# Design review of a nanobody against a 4Fe4S-binding SPASM domain-containing protein

The target is a 4Fe4S-binding SPASM domain-containing protein from a Thermoprotei archaeon, possibly a single domain of it.

Target sequence: MENSENKIIFHSKNHCPSLEACIILDLDTREVCKAIYERPTEDLIRRLNPKLRFTRNYDCIRPYSDYCEEIIILEK

Starting nanobody, numbered sequentially rather than by an antibody scheme: QVQLVESGGGLVQAGGSLRLSCAASGSISSSHMMGWYRQAPGKQRELVAAIYKSGRLYYADSVKGRFTLSRDNAKNTVYLQMNSLKPEDTAVYYCNVFYGGDYWGQGTQVTVSS

This is the structural model for those sequences.
């Protein structure tokens, strides 16, 4: 996990229903997580602080990597 | 509940070949995905090749055309044929089965000398 003043990077290895569904349905997490899950996750955390942003490093996402790299950014 | 045993690793010169095997102690016919990851020193473990329940194959771009994954359901075994090996293929190779979660082997060392 990497942190800076305005950025927190998580390496998620926990159970993920979206990953399991993609594997079962033969779908690409790089497409599905970006298209379907990124915006709703961002909307949720913005309820805590409207300056928060959420994204993923789609070059580091399961199952292609052994964890998902997720990023929370505090905008100025 | 699933145990995985890798074999076939070793030391080989660049341009050479190795064949990795992964035998499972339980049935692999119900797994959703199985294959091989590798981890080089100081690097993240990465998916090298996988076969889905449907039979669809995935290969990392760095190994396409050189590695071939196959599955023998009767023997509960997957094989990774690694040809045209390069020093950058040096890593510990881990067998993986996904069935509601990940099951991992203990790893087998592959070392490719220049």
């Amino acid at each position: 996990m990497e942190n800076s003043e305005n950025k927190i990077i998580f390496h998620s290895k926990n159970h993920c229903p979206s990953l399991e569904a993609c594997i079962i349905l033969d779908l690409d997490t790089r497409e599905v997580c970006k298209a379907i899950y990124e915006r709703p996750t961002e909307d949720l955390i913005r309820r805590l602080n409207p300056k928060l942003r959420f994204t993923r490093n789609y070059d580091c996402i399961r199952p292609y990597s052994d964890y998902c790299e997720e990023i929370i950014i505090l905008e100025k | 509940q699933v145990q995985l045993v890798e074999s076939g690793g070793g030391l080989v010169q660049a341009g050479g070949s190795l064949r990795l095997s992964c035998a499972a102690s339980g049935s692999i016919s119900s797994s959703h995905m199985m294959g091989w990851y590798r981890q080089a020193p100081g690097k993240q473990r990465e998916l090298v090749a996988a076969i889905y329940k449907s039979g669809r194959l995935y290969y990392a771009d760095s190994v396409k055309g050189r590695f071939t994954l196959s599955r023998d359901n009767a023997k509960n075994t997957v094989y990774l044929q690694m040809n045209s090996l390069k020093p950058e293929d040096t890593a510990v190779y881990y067998c993986n089965v996904f069935y509601g979660g990940d099951y991992w082997g203990q790893g087998t060392q592959v070392t490719v000398s220049s």

All structures and binding effects described here come from computation, not from experiment.

1. The mutant p.Tyr52Trp ranks about level with the starting design, which remains the parent. In the binder's CDR2, Tyr52 rests against Ile23 on a target helix, whereas tryptophan lies against Asp26 in the loop that follows. The larger ring seems to trade one contact for another with no net gain.

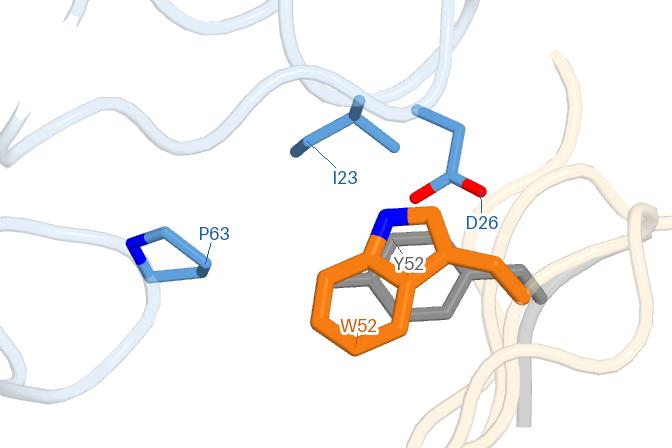
The p.Tyr52Trp swap near target Ile23, Asp26 and Pro63, with the old side chain in gray, the new one in orange and target residues in blue. Throughout, dashed lines are the polar contacts of just the one model drawn; the text follows the consensus of the predictions, so the two can differ.

2. With p.Tyr52Arg, predicted affinity increases, and this mutant becomes the parent. Arginine gives up the ring's nonpolar contact with target Ile23 but lies along Asp26 and forms a salt bridge with it. It also hydrogen bonds to the backbone of target Cys22, Ile23 and Leu27. Carbonyls at the end of a helix often lack partners, so a long, positive hydrogen-bond donor plausibly suits this spot and the acid beside it.

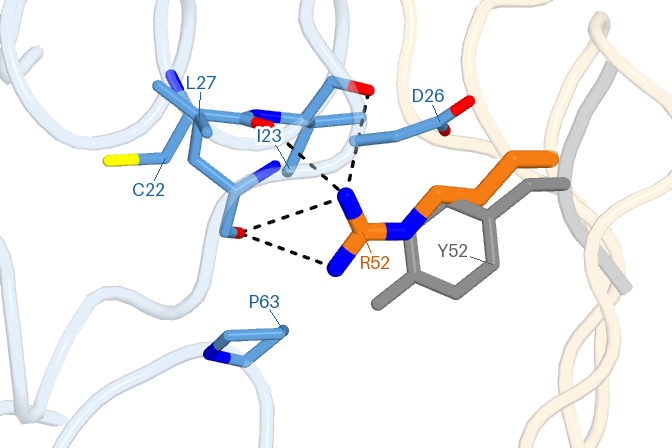
The p.Tyr52Arg swap with target Cys22, Ile23, Asp26, Leu27 and Pro63.

3. The swap p.Arg52Asn ranks far worse than the parent and is dropped. The mutant cannot be placed reliably on the target, so its contacts are unknown. Asparagine can donate hydrogen bonds, but it is short and neutral, and probably cannot replace arginine's links to target Asp26 and the nearby backbone.

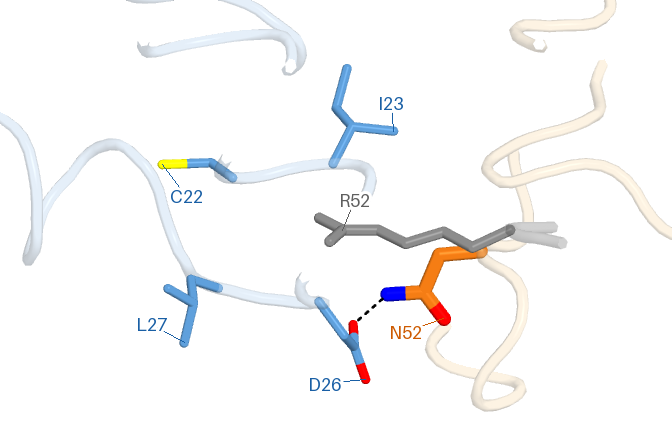
The p.Arg52Asn swap beside target Cys22, Ile23, Asp26 and Leu27.

4. Predicted affinity decreases sharply with p.Tyr58Ala, so Tyr58 stays. In the parent, this CDR2 ring leans on Tyr64 in a target loop, while the alanine mutant yields no dependable model of the complex. Cutting the side chain back to a methyl group likely removes bulk that supports this part of the interface.

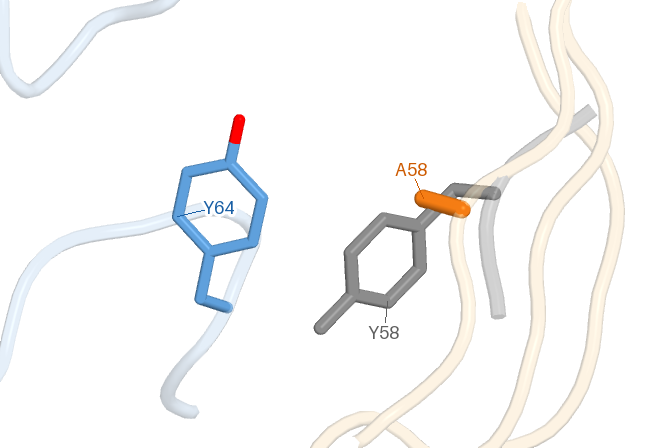
The p.Tyr58Ala swap next to target Tyr64.

5. The mutant p.Arg52Ile ranks far worse, and the parent is unchanged. Again the binding mode is uncertain. Isoleucine might seem a match for target Ile23, but its branched hydrocarbon offers nothing to Asp26 or the backbone groups that arginine engages. Nonpolar character alone appears insufficient here.

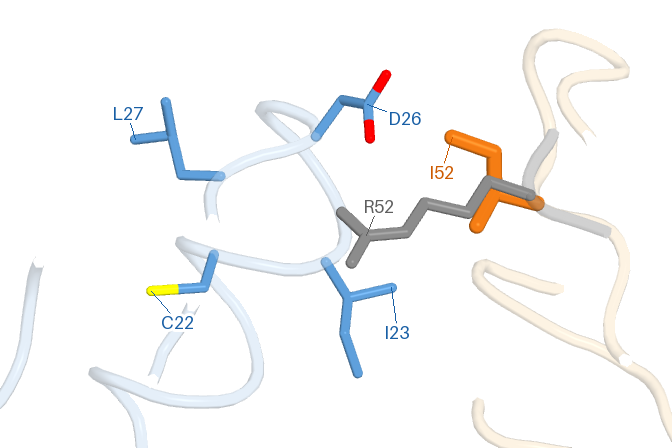
The p.Arg52Ile swap with target Cys22, Ile23, Asp26 and Leu27.

6. With p.His32Arg in CDR1, predicted affinity is essentially unchanged, and the parent keeps His32. Both side chains contact Ile24 on the target helix, and arginine adds a salt bridge to target Glu20. The new ion pair brings no evident benefit, perhaps because the cost of ordering a flexible side chain and shedding its water offsets the attraction.

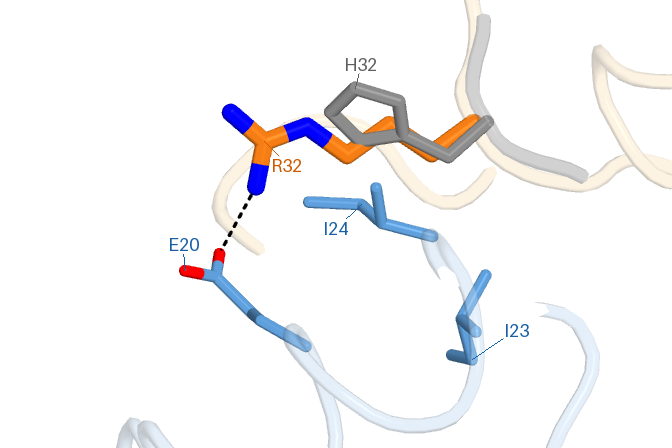
The p.His32Arg swap near target Glu20, Ile23 and Ile24.

7. Together, p.Met33Gly, p.Arg52Leu and p.Ser54Lys rank far worse, and none is carried forward. In the parent, Met33 in CDR1 touches target Pro63, Arg52 engages target Asp26 and the surrounding backbone, and Ser54 in CDR2 hydrogen bonds to Asp26. The mutant has no trustworthy docked structure. Losing Arg52 is a plausible cause, given mutants 3 and 5, but the effects of the three swaps cannot be separated.

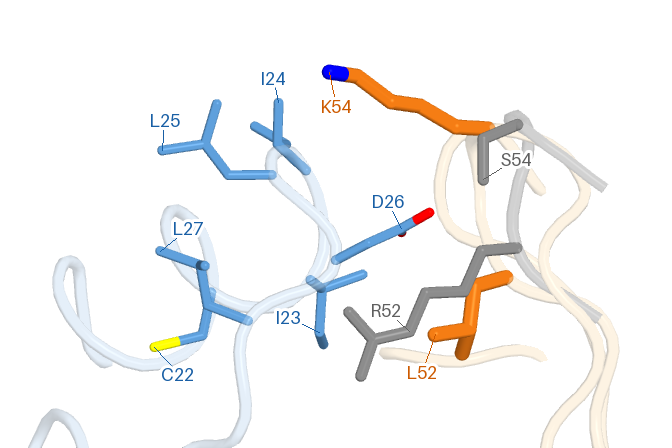
The p.Arg52Leu and p.Ser54Lys swaps beside the target stretch from Cys22 to Leu27.

8. The combination of p.Arg52Ser, p.Tyr58Leu and p.Phe98Met ranks worse, so the parent stands. Ser52 hydrogen bonds to target Asp26, but the salt bridge and backbone bonds are gone. Leu58 still meets target Tyr64. In CDR3, Phe98 covers target Leu19, Glu20 and Ile23, whereas methionine reaches only Leu19 and Ile23. The binder's framework Gln44 gains a hydrogen bond to target Tyr67, which apparently does not make up for the losses, although no single swap can be blamed.

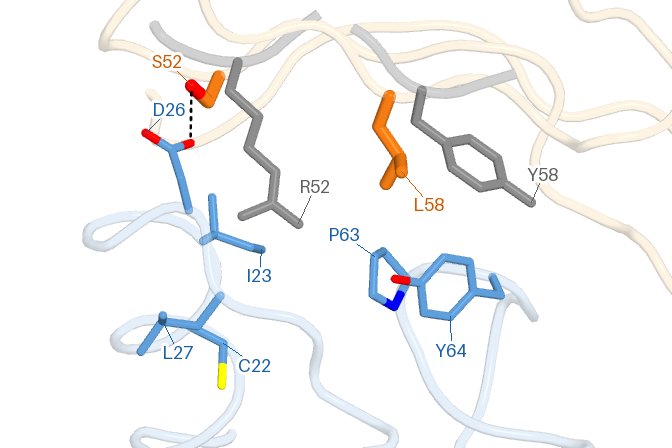
The p.Arg52Ser and p.Tyr58Leu swaps with target Cys22, Ile23, Asp26, Leu27, Pro63 and Tyr64.

9. Predicted affinity increases when p.Arg52Lys, p.Tyr58Phe and p.Phe98Tyr are combined, and all three pass into the new parent. Lys52 keeps the salt bridge to target Asp26 and lies against Ile23, giving up arginine's backbone bonds. Phe58 preserves the contact with target Tyr64. Tyr98 still covers target Glu20 and Ile23, no longer reaches Leu19, and adds a hydrogen bond to Glu20. The binder's framework Tyr37 also settles against target Pro63. Each swap keeps a charge or a ring while adjusting the fit, and this comparison credits only the set.

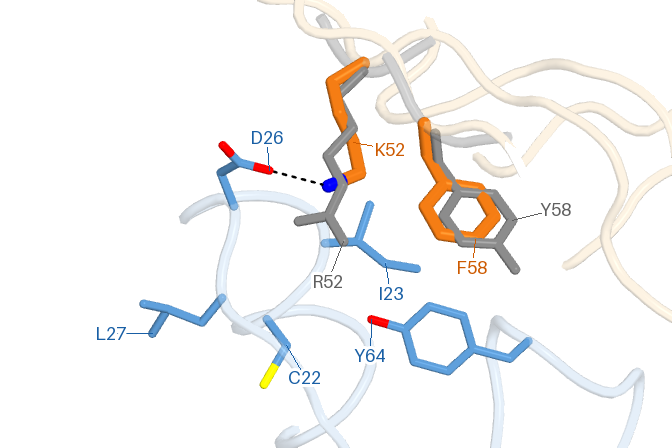
The p.Arg52Lys and p.Tyr58Phe swaps with target Cys22, Ile23, Asp26, Leu27 and Tyr64.

10. The reversion p.Lys52Arg ranks worse, so lysine stays. Arginine recovers its bonds to the backbone of target Cys22, Ile23 and Leu27 and keeps the Asp26 salt bridge. Elsewhere, however, binder Tyr37 loses its nonpolar contact with target Pro63, Tyr98 loses its hydrogen bond to Glu20, and Trp104 leaves Asp66. This mutant isolates lysine as the better residue alongside Phe58 and Tyr98, possibly because its slimmer tip lets the rest of the binder seat more closely.

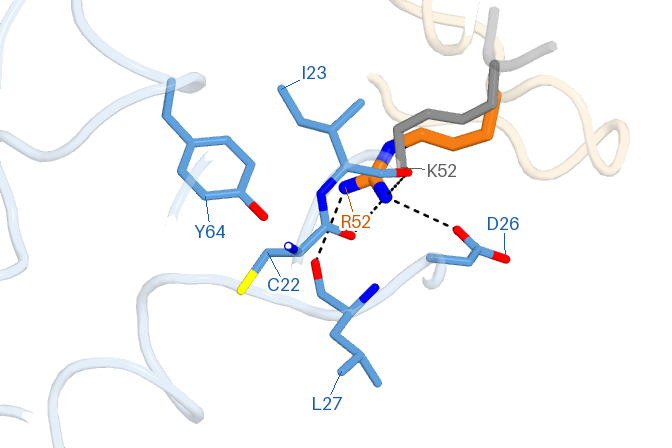
The p.Lys52Arg swap near target Cys22, Ile23, Asp26, Leu27 and Tyr64.

11. With p.Tyr98Leu, predicted affinity decreases, and the swap is set aside. Leucine keeps the contact with target Ile23 but neither covers Glu20 nor hydrogen bonds to it. Binder Met33 gains a contact with Ile23, yet this seems a poor substitute for a broad ring lying across the helix.

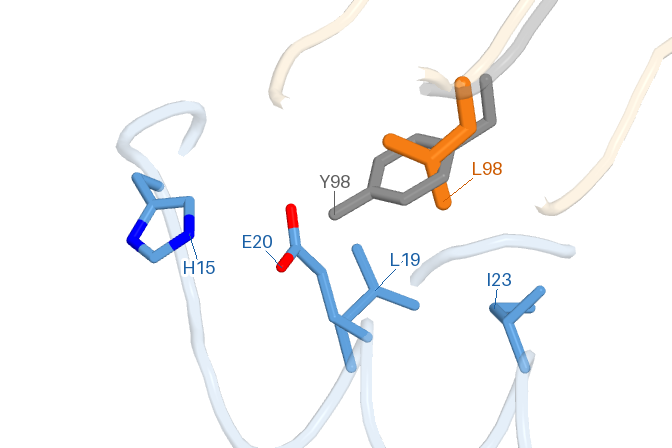
The p.Tyr98Leu swap with target His15, Leu19, Glu20 and Ile23.

12. The CDR2 swap p.Arg56Pro ranks far worse, and Arg56 is retained. Arginine lies against target Asp26 and forms a salt bridge with it, while proline makes no lasting contact with the target. The interface also rearranges. Binder Lys52 now bonds to the backbone of target Ile23 and Ile24, Tyr98 moves its hydrogen bond from target Glu20 to His15, and Tyr37 loses its nonpolar contact with Pro63. Proline both removes a charge and restricts the backbone, so the penalty may reflect an altered loop as much as the missing salt bridge.

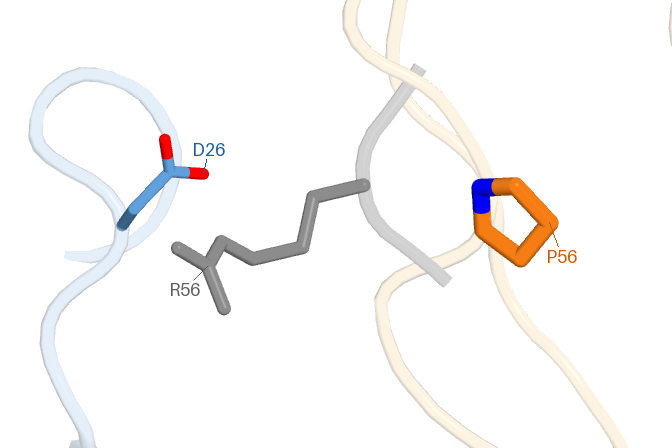
The p.Arg56Pro swap beside target Asp26.

13. Predicted affinity decreases with p.Met33Leu, leaving the parent as it is. Methionine touches target Pro63, whereas leucine meets Ile23 instead. Binder Lys52 gains contact with target Asp26, but Tyr37 no longer presses against Pro63. Both losses fall on that proline, which suggests that the longer, unbranched methionine helps the binder fit around it.

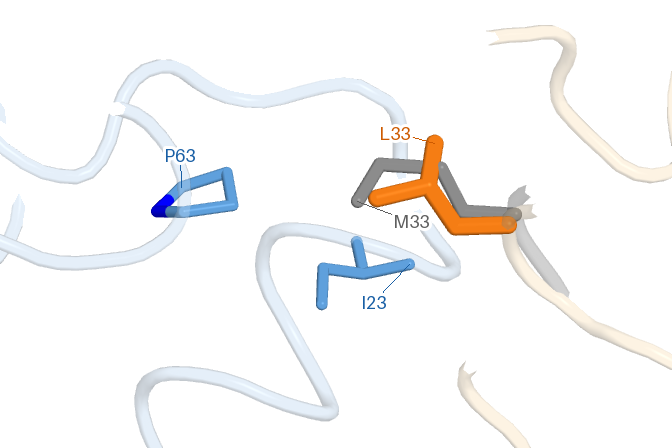
The p.Met33Leu swap with target Ile23 and Pro63.

14. The mutant p.Phe58Leu ranks about the same as the parent, which keeps Phe58. Leucine loses the contact with target Tyr64 and only grazes Pro63. Binder Met33 gains contact with target Ile23, while Arg56 loses its salt bridge to Asp26. Neither a ring at position 58 nor that salt bridge therefore looks indispensable, which also argues against attributing mutant 12 to charge alone.

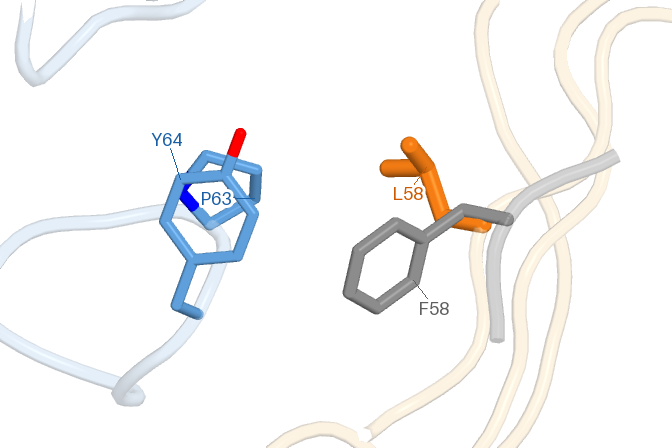
The p.Phe58Leu swap near target Pro63 and Tyr64.

15. The swap p.Phe58Lys ranks worse and is not adopted. Where phenylalanine sits against target Tyr64, lysine merely brushes it. Since leucine is tolerated with similarly little contact, the contacts alone do not explain the drop. Taken with the alanine mutant, it suggests that this position prefers a sizeable, uncharged side chain.

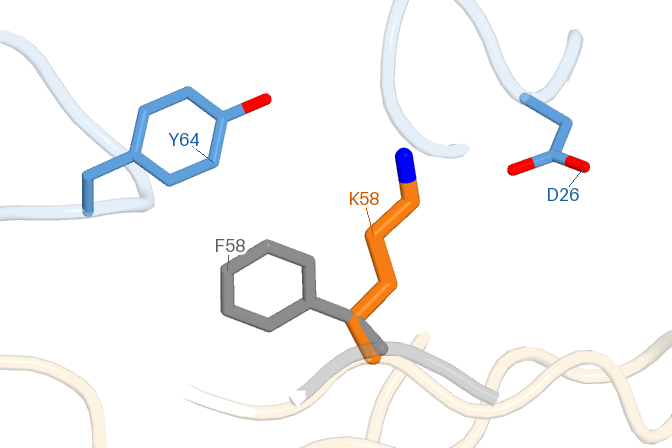
The p.Phe58Lys swap with target Asp26 and Tyr64.

16. With p.Tyr98Val, predicted affinity decreases steeply, so Tyr98 stays. No reliable arrangement of the complex emerges. Valine is probably too short to span target Glu20 and Ile23 as tyrosine does, and its side chain cannot hydrogen bond. That it fares worse than leucine fits a need for reach at this position.

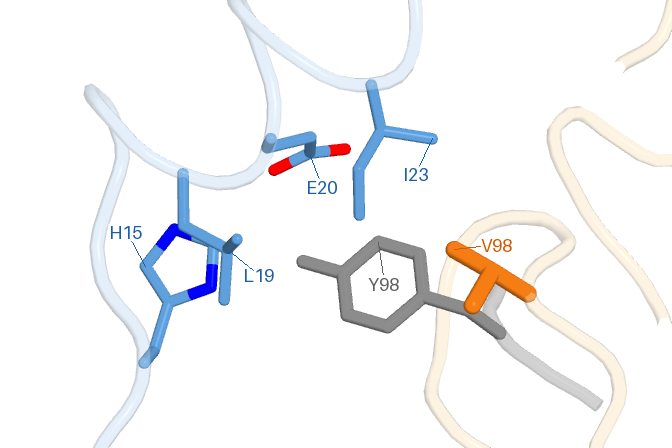
The p.Tyr98Val swap beside target His15, Leu19, Glu20 and Ile23.

17. The CDR3 swap p.Gly101Leu ranks better and gives the new parent. Glycine has no persistent contact with the target, whereas leucine reaches His15 in the loop before the helix. Binder His32 now lies against target Glu20 and hydrogen bonds to it. Tyr98 gains contact with target Leu19 and loses its earlier hydrogen bond to Glu20, though it bonds to that residue's backbone in the new model. The gain may come both from the added surface and from a better seating of the neighbouring residues on the helix.

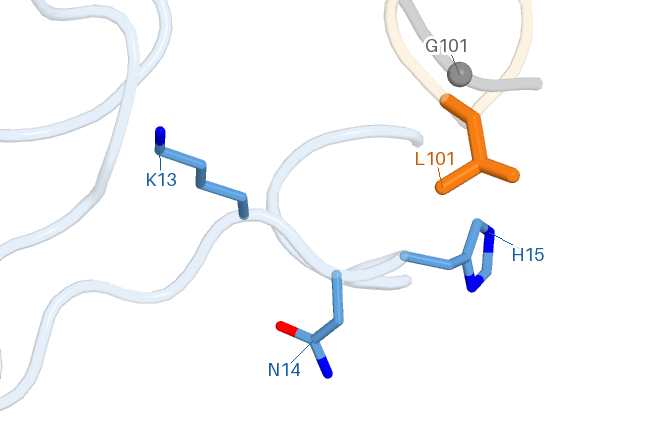
The p.Gly101Leu swap near target Lys13, Asn14 and His15.

18. The mutant p.Tyr98Met ranks far worse, and the parent is kept. Methionine touches the same target residues as tyrosine, Leu19, Glu20 and Ile23, but lacks the hydrogen bond to the Glu20 backbone. The contacts only partly account for so large a drop. Together with the leucine and valine mutants, it suggests that a flat, rigid ring fits this surface in a way that these nonaromatic side chains do not.

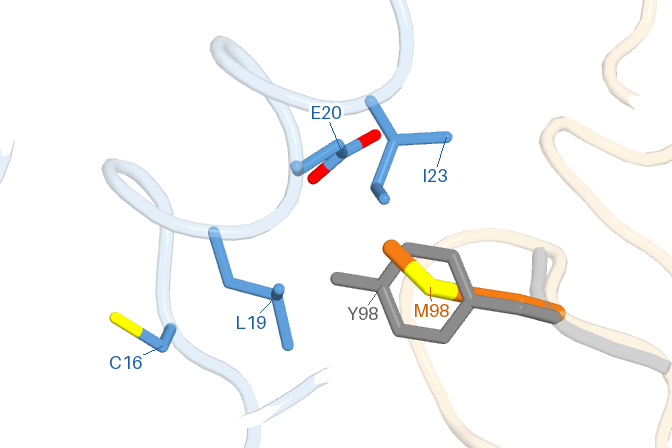
The p.Tyr98Met swap with target Cys16, Leu19, Glu20 and Ile23.

The best design overall is mutant 17, which differs from the start by p.Tyr52Lys, p.Tyr58Phe, p.Phe98Tyr and p.Gly101Leu. It ranks far better than the starting nanobody, and its predicted interface is of moderate confidence.

Final sequence: QVQLVESGGGLVQAGGSLRLSCAASGSISSSHMMGWYRQAPGKQRELVAAIKKSGRLFYADSVKGRFTLSRDNAKNTVYLQMNSLKPEDTAVYYCNVYYGLDYWGQGTQVTVSS

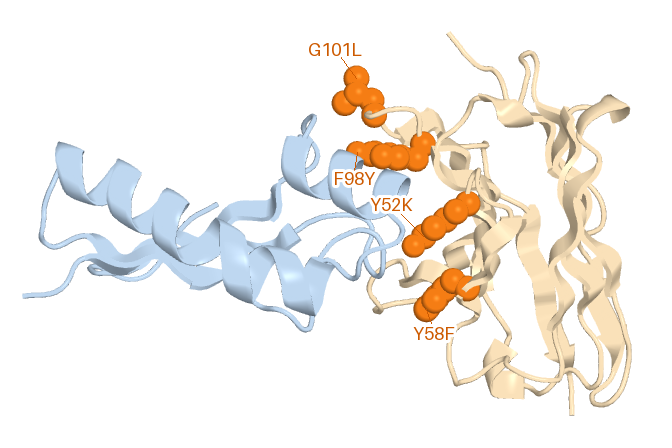
The whole final complex, with the target in pale blue, the binder in pale orange and the side chains that differ from the start as orange spheres.

The predictions favor a binder that covers both the target helix from Leu19 to Ile24 and the loop from Pro63 to Tyr67. On the helix, they favor an aromatic residue at binder position 98, with tyrosine spanning target Leu19, Glu20 and Ile23. His32 lies alongside on target Glu20 and Ile24, and leucine at 101 extends the interface to target His15. Facing target Asp26, they favor a long, positive side chain at binder position 52, with lysine preferred to arginine in the presence of Phe58 and Tyr98, and with Arg56 retained nearby.

Toward the loop, the predictions favor methionine at binder position 33, which reaches both target Ile23 and Pro63, and a bulky, uncharged residue at 58, such as phenylalanine against target Tyr64. The binder's framework supplies the rest: Tyr37 and Leu47 meet target Pro63 and Tyr64, Arg45 and Trp104 meet Asp66, and Gln44 bonds to Tyr67. These framework positions are never varied, so their importance is inferred from contacts alone.

The predictions disfavor asparagine or isoleucine at binder position 52, proline at 56, alanine or lysine at 58, leucine at 33, and leucine, valine or methionine at 98. They also do not reliably reward an extra salt bridge or hydrogen bond, and seem to favor side chains that let the whole interface fit together.